A binder for this site must cover a greasy, mostly helical surface while also satisfying the asparagines, glutamines and basic side chains around it, since polar groups are costly to bury without partners. The target is a cyanobacterial OCP N-terminal domain-containing protein, and the binder is a 90-residue helical miniprotein. All structures and binding effects here are computed, and none is measured.

Target: MTAIDVRLQFEQAVESFESVDVDCKIAVLWQIYDTLGQAFAAIAPVALFSQAVQQLLGQIQQVDRNDQSAILRDILAGADTRFSQAYQNLNGNMKLAFWHRLFNLMPANRLPLTACQDGSATTKALLARINTMGLNERLHFLRRVVG

Starting design: SEEEETAELEAIVKDAMQDEIYGELLDEAEEDLENLLKEMKKKGKSKKKIKIVEELIKLLKKMKKAFKKKDVKEFVKYYKKYKKALKKLQ

In silico complex, binder last:
């Protein structure tokens, strides 16, 4: 496989992620972070400690449970909300850490993972492609899609 | 076992050392900690917490040095100390 083919496959994965609905985006992110586990902590140790991330997570946890999913959708959609603006002010490492810590704090049943309705084939194909990526490629993908 | 966990971590770090992204993350991490330290000193935060952040910066610099040398065992040694020191901040 040529270097051009590898780059094309990576860009196709990014395009696929951008094309799925926001609930499917959350499900894909959750799956990637689940596979990263302790690898993320080893590579971004300062990102796990950030007052800005801690404050944003705390503010989200103060919101009524039923509205927390809407906040996550707003963040990924780039909506003009207080929470989305706070997220966008994080640097790239802090954005990675935000999703890592969020997924460790929230039980899966609180996340809109079962709401992923569109193109289960598209989402499954994307996850299959991501599963062929090594650790470094998954981090590049994450920085691209959440950054 | 602890031996199995260390071996797994070493494998992760060895793989990570093959790509520039980890070096970039470590550089950003040091910059973030230096900025945090500046802010803590400016606001007069507790001397105990300031010393912990100074220790974190020192350990991170050693991790970066080990990363550049591709010394997996040395990196893991300082990473474990870094993780322990980070707990003291919480």
């Amino acid at each position: 496989m040529t270097a051009i083919d590898v780059r094309l496959q990576f860009e196709q994965a990014v395009e696929s992620f951008e094309s799925v609905d926001v609930d499917c985006k959350i499900a894909v992110l959750w799956q990637i972070y689940d596979t990263l586990g302790q690898a993320f902590a080893a590579i971004a140790p300062v990102a796990l400690f950030s007052q800005a991330v801690q404050q944003l997570l705390g503010q989200i946890q103060q919101v009524d449970r039923n509205d927390q999913s809407a906040i996550l959708r707003d963040i990924l959609a780039g909506a003009d909300t207080r929470f989305s603006q706070a997220y966008q002010n994080l640097n790239g490492n802090m954005k990675l850490a935000f999703w890592h810590r969020l997924f460790n704090l929230m039980p899966a049943n609180r996340l809109p993972l079962t709401a992923c309705q569109d193109g289960s084939a598209t989402t499954k194909a994307l996850l299959a492609r991501i599963n062929t990526m090594g650790l470094n490629e998954r981090l590049h993908f994450l920085r691209r899609v959440v950054g | 076992s602890e031996e199995e966990e260390t071996a797994e971590l070493e494998a992760i770090v060895k793989d990570a050392m093959q790509d520039e992204i980890y070096g970039e993350l470590l550089d950003e991490a040091e910059e973030d900690l230096e900025n945090l330290l500046k802010e803590m000193k400016k606001k007069g935060k507790s001397k105990k917490k300031i010393k912990i952040v100074e220790e974190l910066i020192k350990l991170l610099k050693k991790m970066k040095k080990a990363f550049k040398k591709k010394d997996v065992k040395e990196f893991v040694k300082y990473y474990k100390k870094y993780k322990k020191a980070l707990k003291k901040l919480q």

Mutations always refer to the binder, and each mutant is built on and compared with the running best, initially the starting design.

## Mutant 1: I21E/L86T

I21 lies against target L139, H140 and R143, and L86, on helix 4, against target F49. Predicted affinity decreases, and no reliable bound structure emerges. Both mutations make a hydrophobic contact more polar, and either could be responsible.

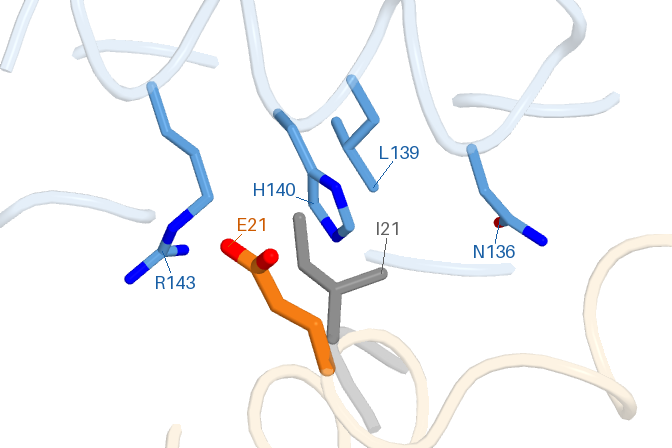
I21E near target N136, L139, H140 and R143, with the old side chain gray, the new one orange and the target blue. The close-ups each come from a single predicted structure, whose polar contacts are dashed; the text goes by what most predictions agree on, which may be fewer bonds.

## Mutant 2: D19G/Y79F

Loop residue D19 touches target N136 and hydrogen-bonds to H140, while Y79 rests on target A42 and P45. The pair is expected to enhance affinity greatly and becomes the running best. The binder shifts: G19 only grazes N136, F79 covers target Q38, A39 and A42, and binder D15 and A16 gain hydrogen bonds to target L135 and N136, respectively. A more flexible loop and a less polar ring may both help it settle.

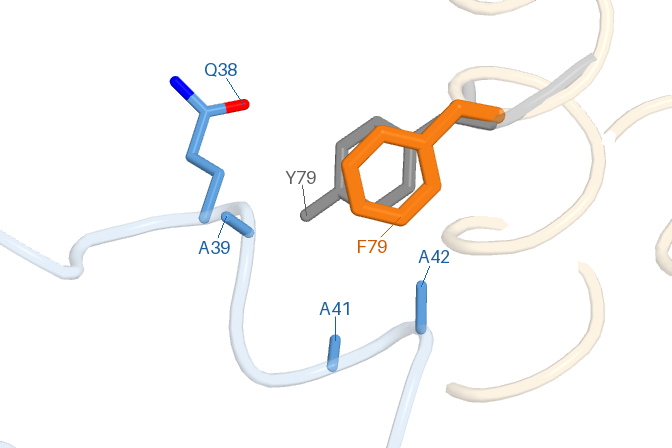
Y79F beside target Q38, A39, A41 and A42, with the old binder overlaid on the new pose.

## Mutant 3: A16Q/Q90A

A16 makes a backbone hydrogen bond to target N136, and Q90 brushes target F49. The calculation strongly disfavors this mutant and cannot place it with confidence. Since Q90 contributes little contact, I suspect crowding by glutamine at 16.

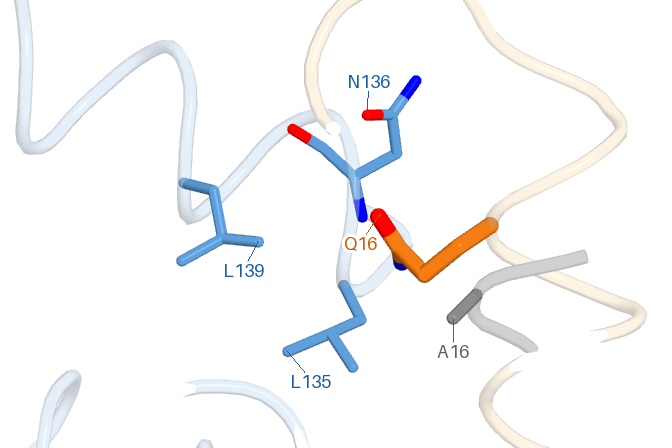
A16Q near target L135, N136 and L139.

## Mutant 4: A16L/L89F

A16, with its bond to target N136, changes alongside L89, which has no consistent target contact. Predicted affinity falls. L16 reaches target L135 but loses the hydrogen bond, and F89 finds no stable partner. Again, position 16 seems short of room.

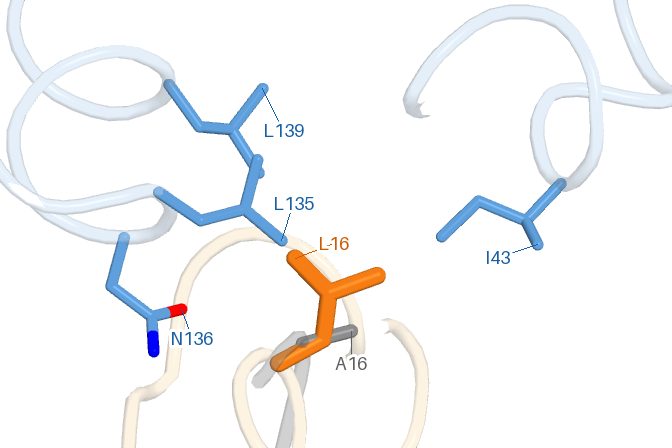
A16L among target I43, L135, N136 and L139, with the old binder overlaid on the new pose.

## Mutant 5: F79Y/Y82G

F79 covers target Q38, A39 and A42, and Y82 both contacts A42 and hydrogen-bonds to its backbone. These mutations are expected to reduce affinity sharply. Y79 sits on target A41 and A42, while G82 has no lasting contact. Glycine removes a ring and a hydrogen bond and may weaken helix 4, though the restored hydroxyl at 79 could also cost something.

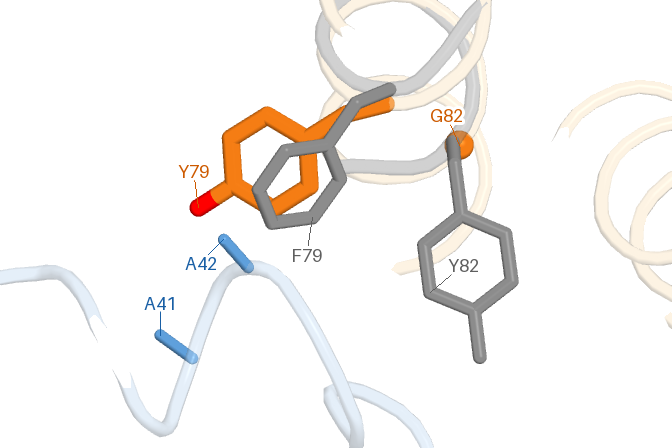
F79Y/Y82G beside target A41 and A42, with the old binder overlaid on the new pose.

## Mutant 6: L9T/L33M

L9 skims target Q38, and L33 leans on target P45. Predicted affinity decreases substantially. T9 still skims Q38, while M33 moves to target V46 and F49, and binder A29 also loses P45. Uncovering the proline may matter, as may threonine's poorer fit in a helix.

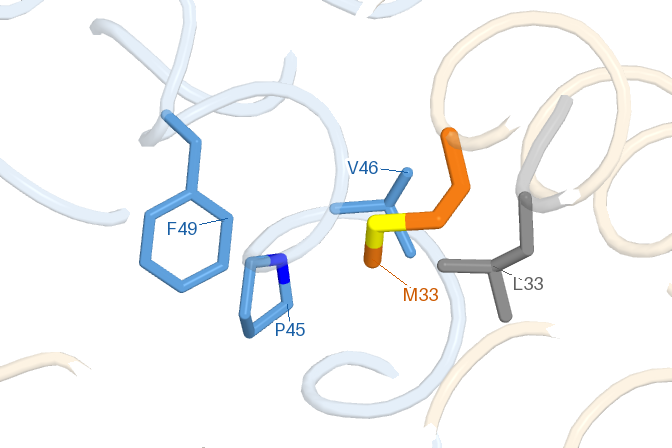
L33M near target P45, V46 and F49.

## Mutant 7: D15E/Y22H

D15 touches target G134 and bonds to the L135 backbone. Y22 spans target A39, I43, L135 and L139, with hydrogen bonds to A39 and N136. The pair is disfavored by the calculation. E15 keeps the L135 bond, but H22 retains only I43, suggesting that histidine is too small and polar for this hydrophobic patch.

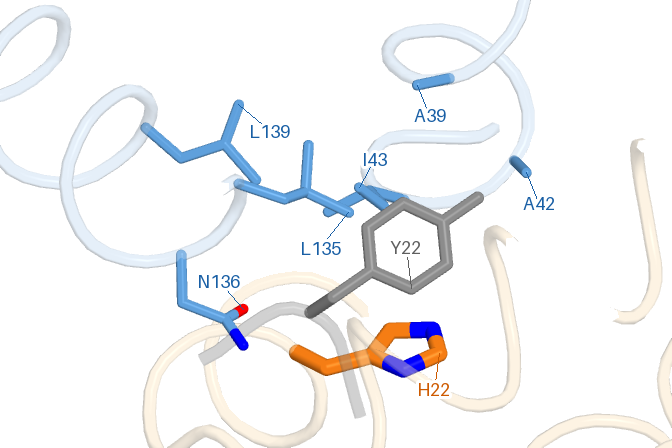
Y22H among target A39, A42, I43, L135, N136 and L139.

## Mutant 8: I21R/A29F

I21 now contacts target N136 and H140, and A29 faces target I43 and P45. Predicted affinity drops. R21 adds a hydrogen bond to H140, and F29 trades P45 for target A44 and N93. The arginine may be repelled by nearby target R143, or the ring may be too bulky.

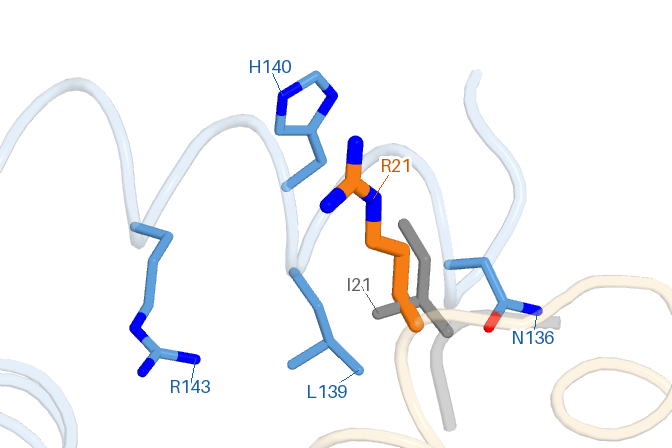
I21R near target N136, L139, H140 and R143.

## Mutant 9: G19D/I21L

G19 lightly touches target N136, while I21 bonds to it through the backbone and also contacts H140. The calculation heavily disfavors the mutant, leaving its pose uncertain. The shifted binder may need glycine in this loop, but the leucine is not cleared.

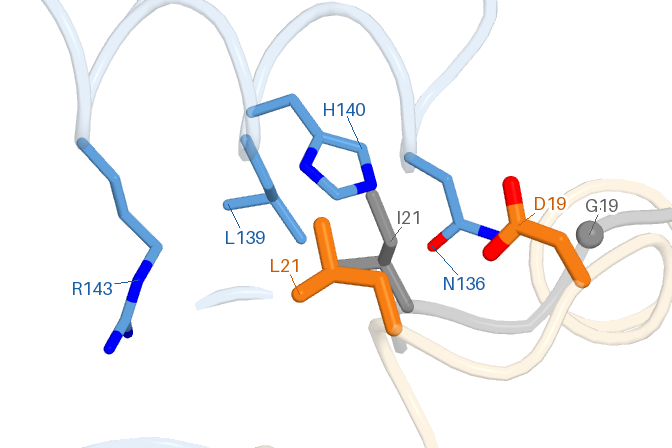
G19D/I21L near target N136, L139, H140 and R143.

## Mutant 10: I12L/A29M

I12 only grazes target L36, A39 and L135, and A29 sits against target I43 and P45. A large decrease in affinity is predicted. L12 meets target Q38 and A39, M29 reaches target V46 and A47, and binder Y22 loses A39. As with phenylalanine, extra bulk at 29 may displace helix 2.

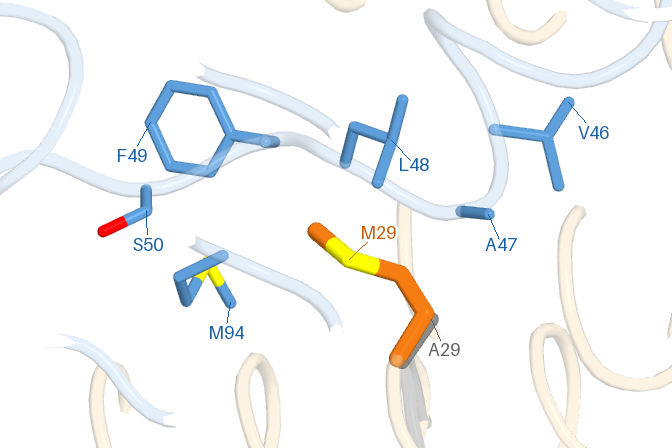
A29M near target V46, F49 and M94, with the old binder overlaid on the new pose.

## Mutant 11: I12F/L89V

I12 is marginally in contact around target A39, and L89 has no regular partner. Predicted affinity increases, and both mutations are carried forward. F12 settles on A39, V89 meets target F49, and binder E24 forms a salt bridge with target R143. Better filling at both ends of the interface is a plausible cause, though neither mutation is isolated.

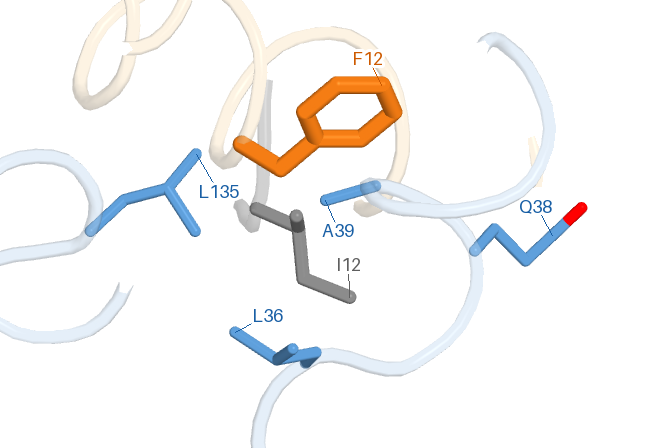
I12F near target L36, Q38, A39 and L135.

## Mutant 12: I21V/F79W

I21 now touches target N136, L139, H140 and R143, and F79 touches target Q38, A41 and A42. The pair is expected to reduce affinity markedly. V21 loses R143, W79 loses A42, and binder K83 gives up its hydrogen bond to Q38. Valine may be too short, tryptophan too wide, or both.

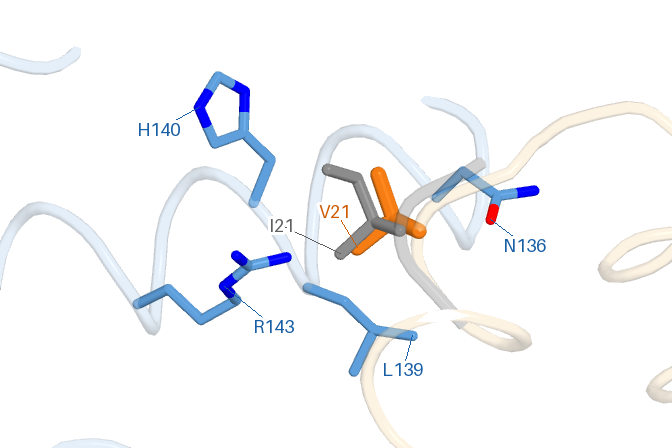
I21V near target N136, L139, H140 and R143.

## Mutant 13: L25I/V53L

L25 contacts target I43 and L139, with a backbone hydrogen bond to target N93, while V53, on helix 3, touches target F49. The calculation favors this mutant, making it the running best. I25 keeps those contacts and adds target R143, and L53 stays on F49. Either reshaped side chain may fit more snugly.

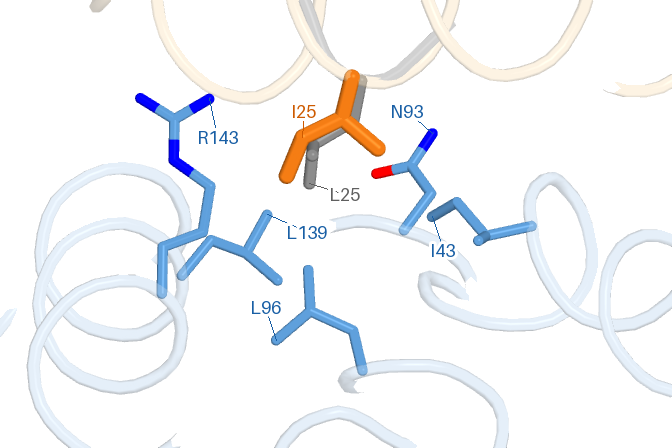
L25I among target I43, N93, L96, L139 and R143.

## Mutant 14: I21E/L36F

I21 spans target N136, L139, H140 and R143, and binder L36 rests on target F49 and S50. Predicted affinity is essentially unchanged, so neither mutation is kept. E21 adds a hydrogen bond to H140 and a salt bridge with R143, and F36 adds target V46 and M94. Desolvating the carboxylate may offset the gains. Unlike in mutant 1, glutamate is accommodated, so context evidently matters.

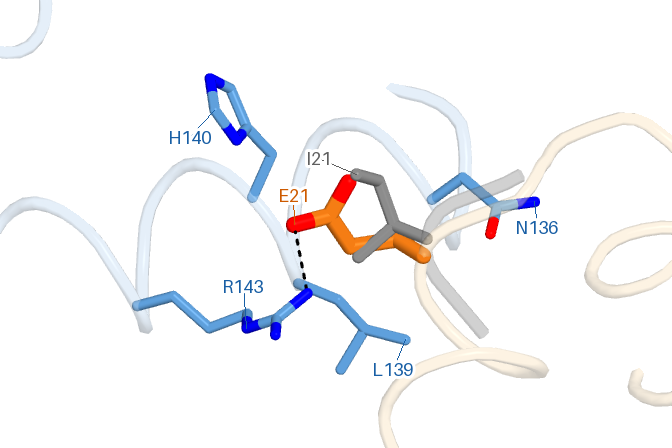
I21E beside target N136, L139, H140 and R143.

## Mutant 15: I21L/K83W

I21 has the same neighbors, and K83 touches target A41 and hydrogen-bonds to target Q38. This combination is expected to reduce affinity. L21 preserves the isoleucine's contacts, but W83 keeps only A41, and binder E24 loses its salt bridge to target R143. The missing polar links are the likeliest cost.

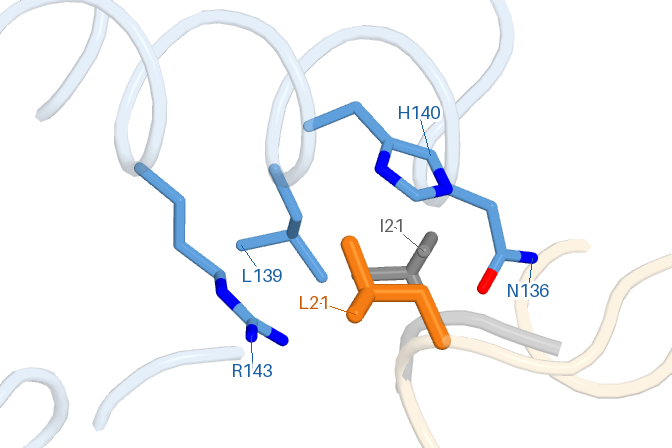
I21L beside target N136, L139, H140 and R143.

## Mutant 16: D15A/L36F

D15 contacts target L135 and hydrogen-bonds to it and to target N136, while binder L36 lies on target F49 and S50. The calculation shows no clear preference, and the running best stands. A15 loses the L135 bond but keeps the backbone bond to N136, and F36 again adds target V46 and M94. The carboxylate may be dispensable, unless F36 compensates.

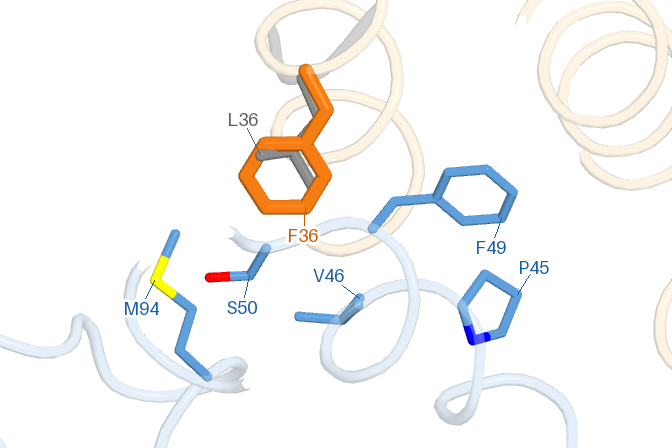
L36F among target P45, V46, F49, S50 and M94.

## Mutant 17: Y22F/L36F

Y22 touches target A39, L135 and L139 and bonds to the A39 backbone, and binder L36 again starts on target F49 and S50. Predicted affinity holds about level, and the pair is not retained. F22 loses L135 and the A39 bond but stays on A39 and L139, adding target A42, while F36 spreads as before. The ring at 22 probably matters more than its hydroxyl.

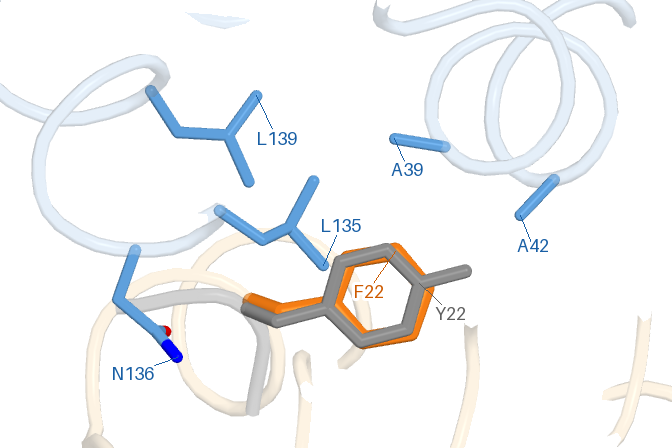
Y22F among target A39, A42, L135, N136 and L139.

## What the target wants

The best design is mutant 13, carrying I12F/D19G/L25I/V53L/Y79F/L89V. It has a confidently modelled interface and far higher predicted affinity than the start.

Final design: SEEEETAELEAFVKDAMQGEIYGEILDEAEEDLENLLKEMKKKGKSKKKIKILEELIKLLKKMKKAFKKKDVKEFVKYFKKYKKALKKVQ

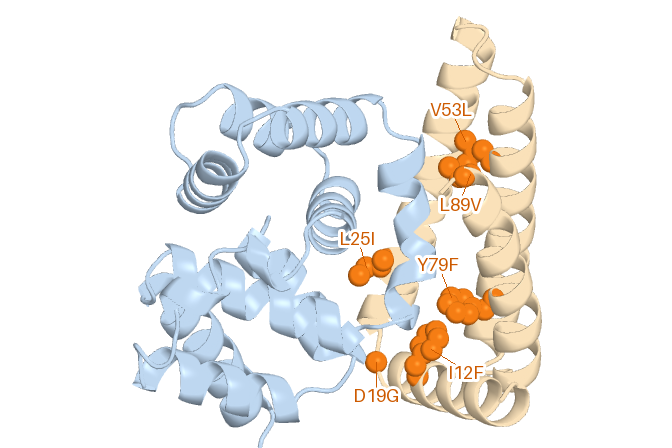
The final complex, with the target pale blue, the binder pale orange and side chains that differ from the start as orange spheres.

The predictions favor closely fitted hydrophobic side chains, although the paired mutations make single assignments tentative. Binder F12, F79 and Y82 cover the alanine-rich target stretch from Q38 to P45. I21, I25 and a large ring at 22 meet target L139 and its neighbors, while aliphatic residues at 33, 36, 40, 53, 56, 86 and 89 surround target P45, V46, L48 and F49.

The favored polar links join the binder backbone at 15, 16, 21 and 22 to target N136, binder E24 to target R143, D32 to target N91 and N93, Y82 to the target A42 backbone, and K83 to target Q38.

The calculations also favor glycine at 19 and alanine at 16 and 29. They argue against bulk at 16 or 29, histidine at 22, glycine at 82 and tryptophan at 79 or 83. Extra contacts alone, as with E21 or F36, need not raise predicted affinity.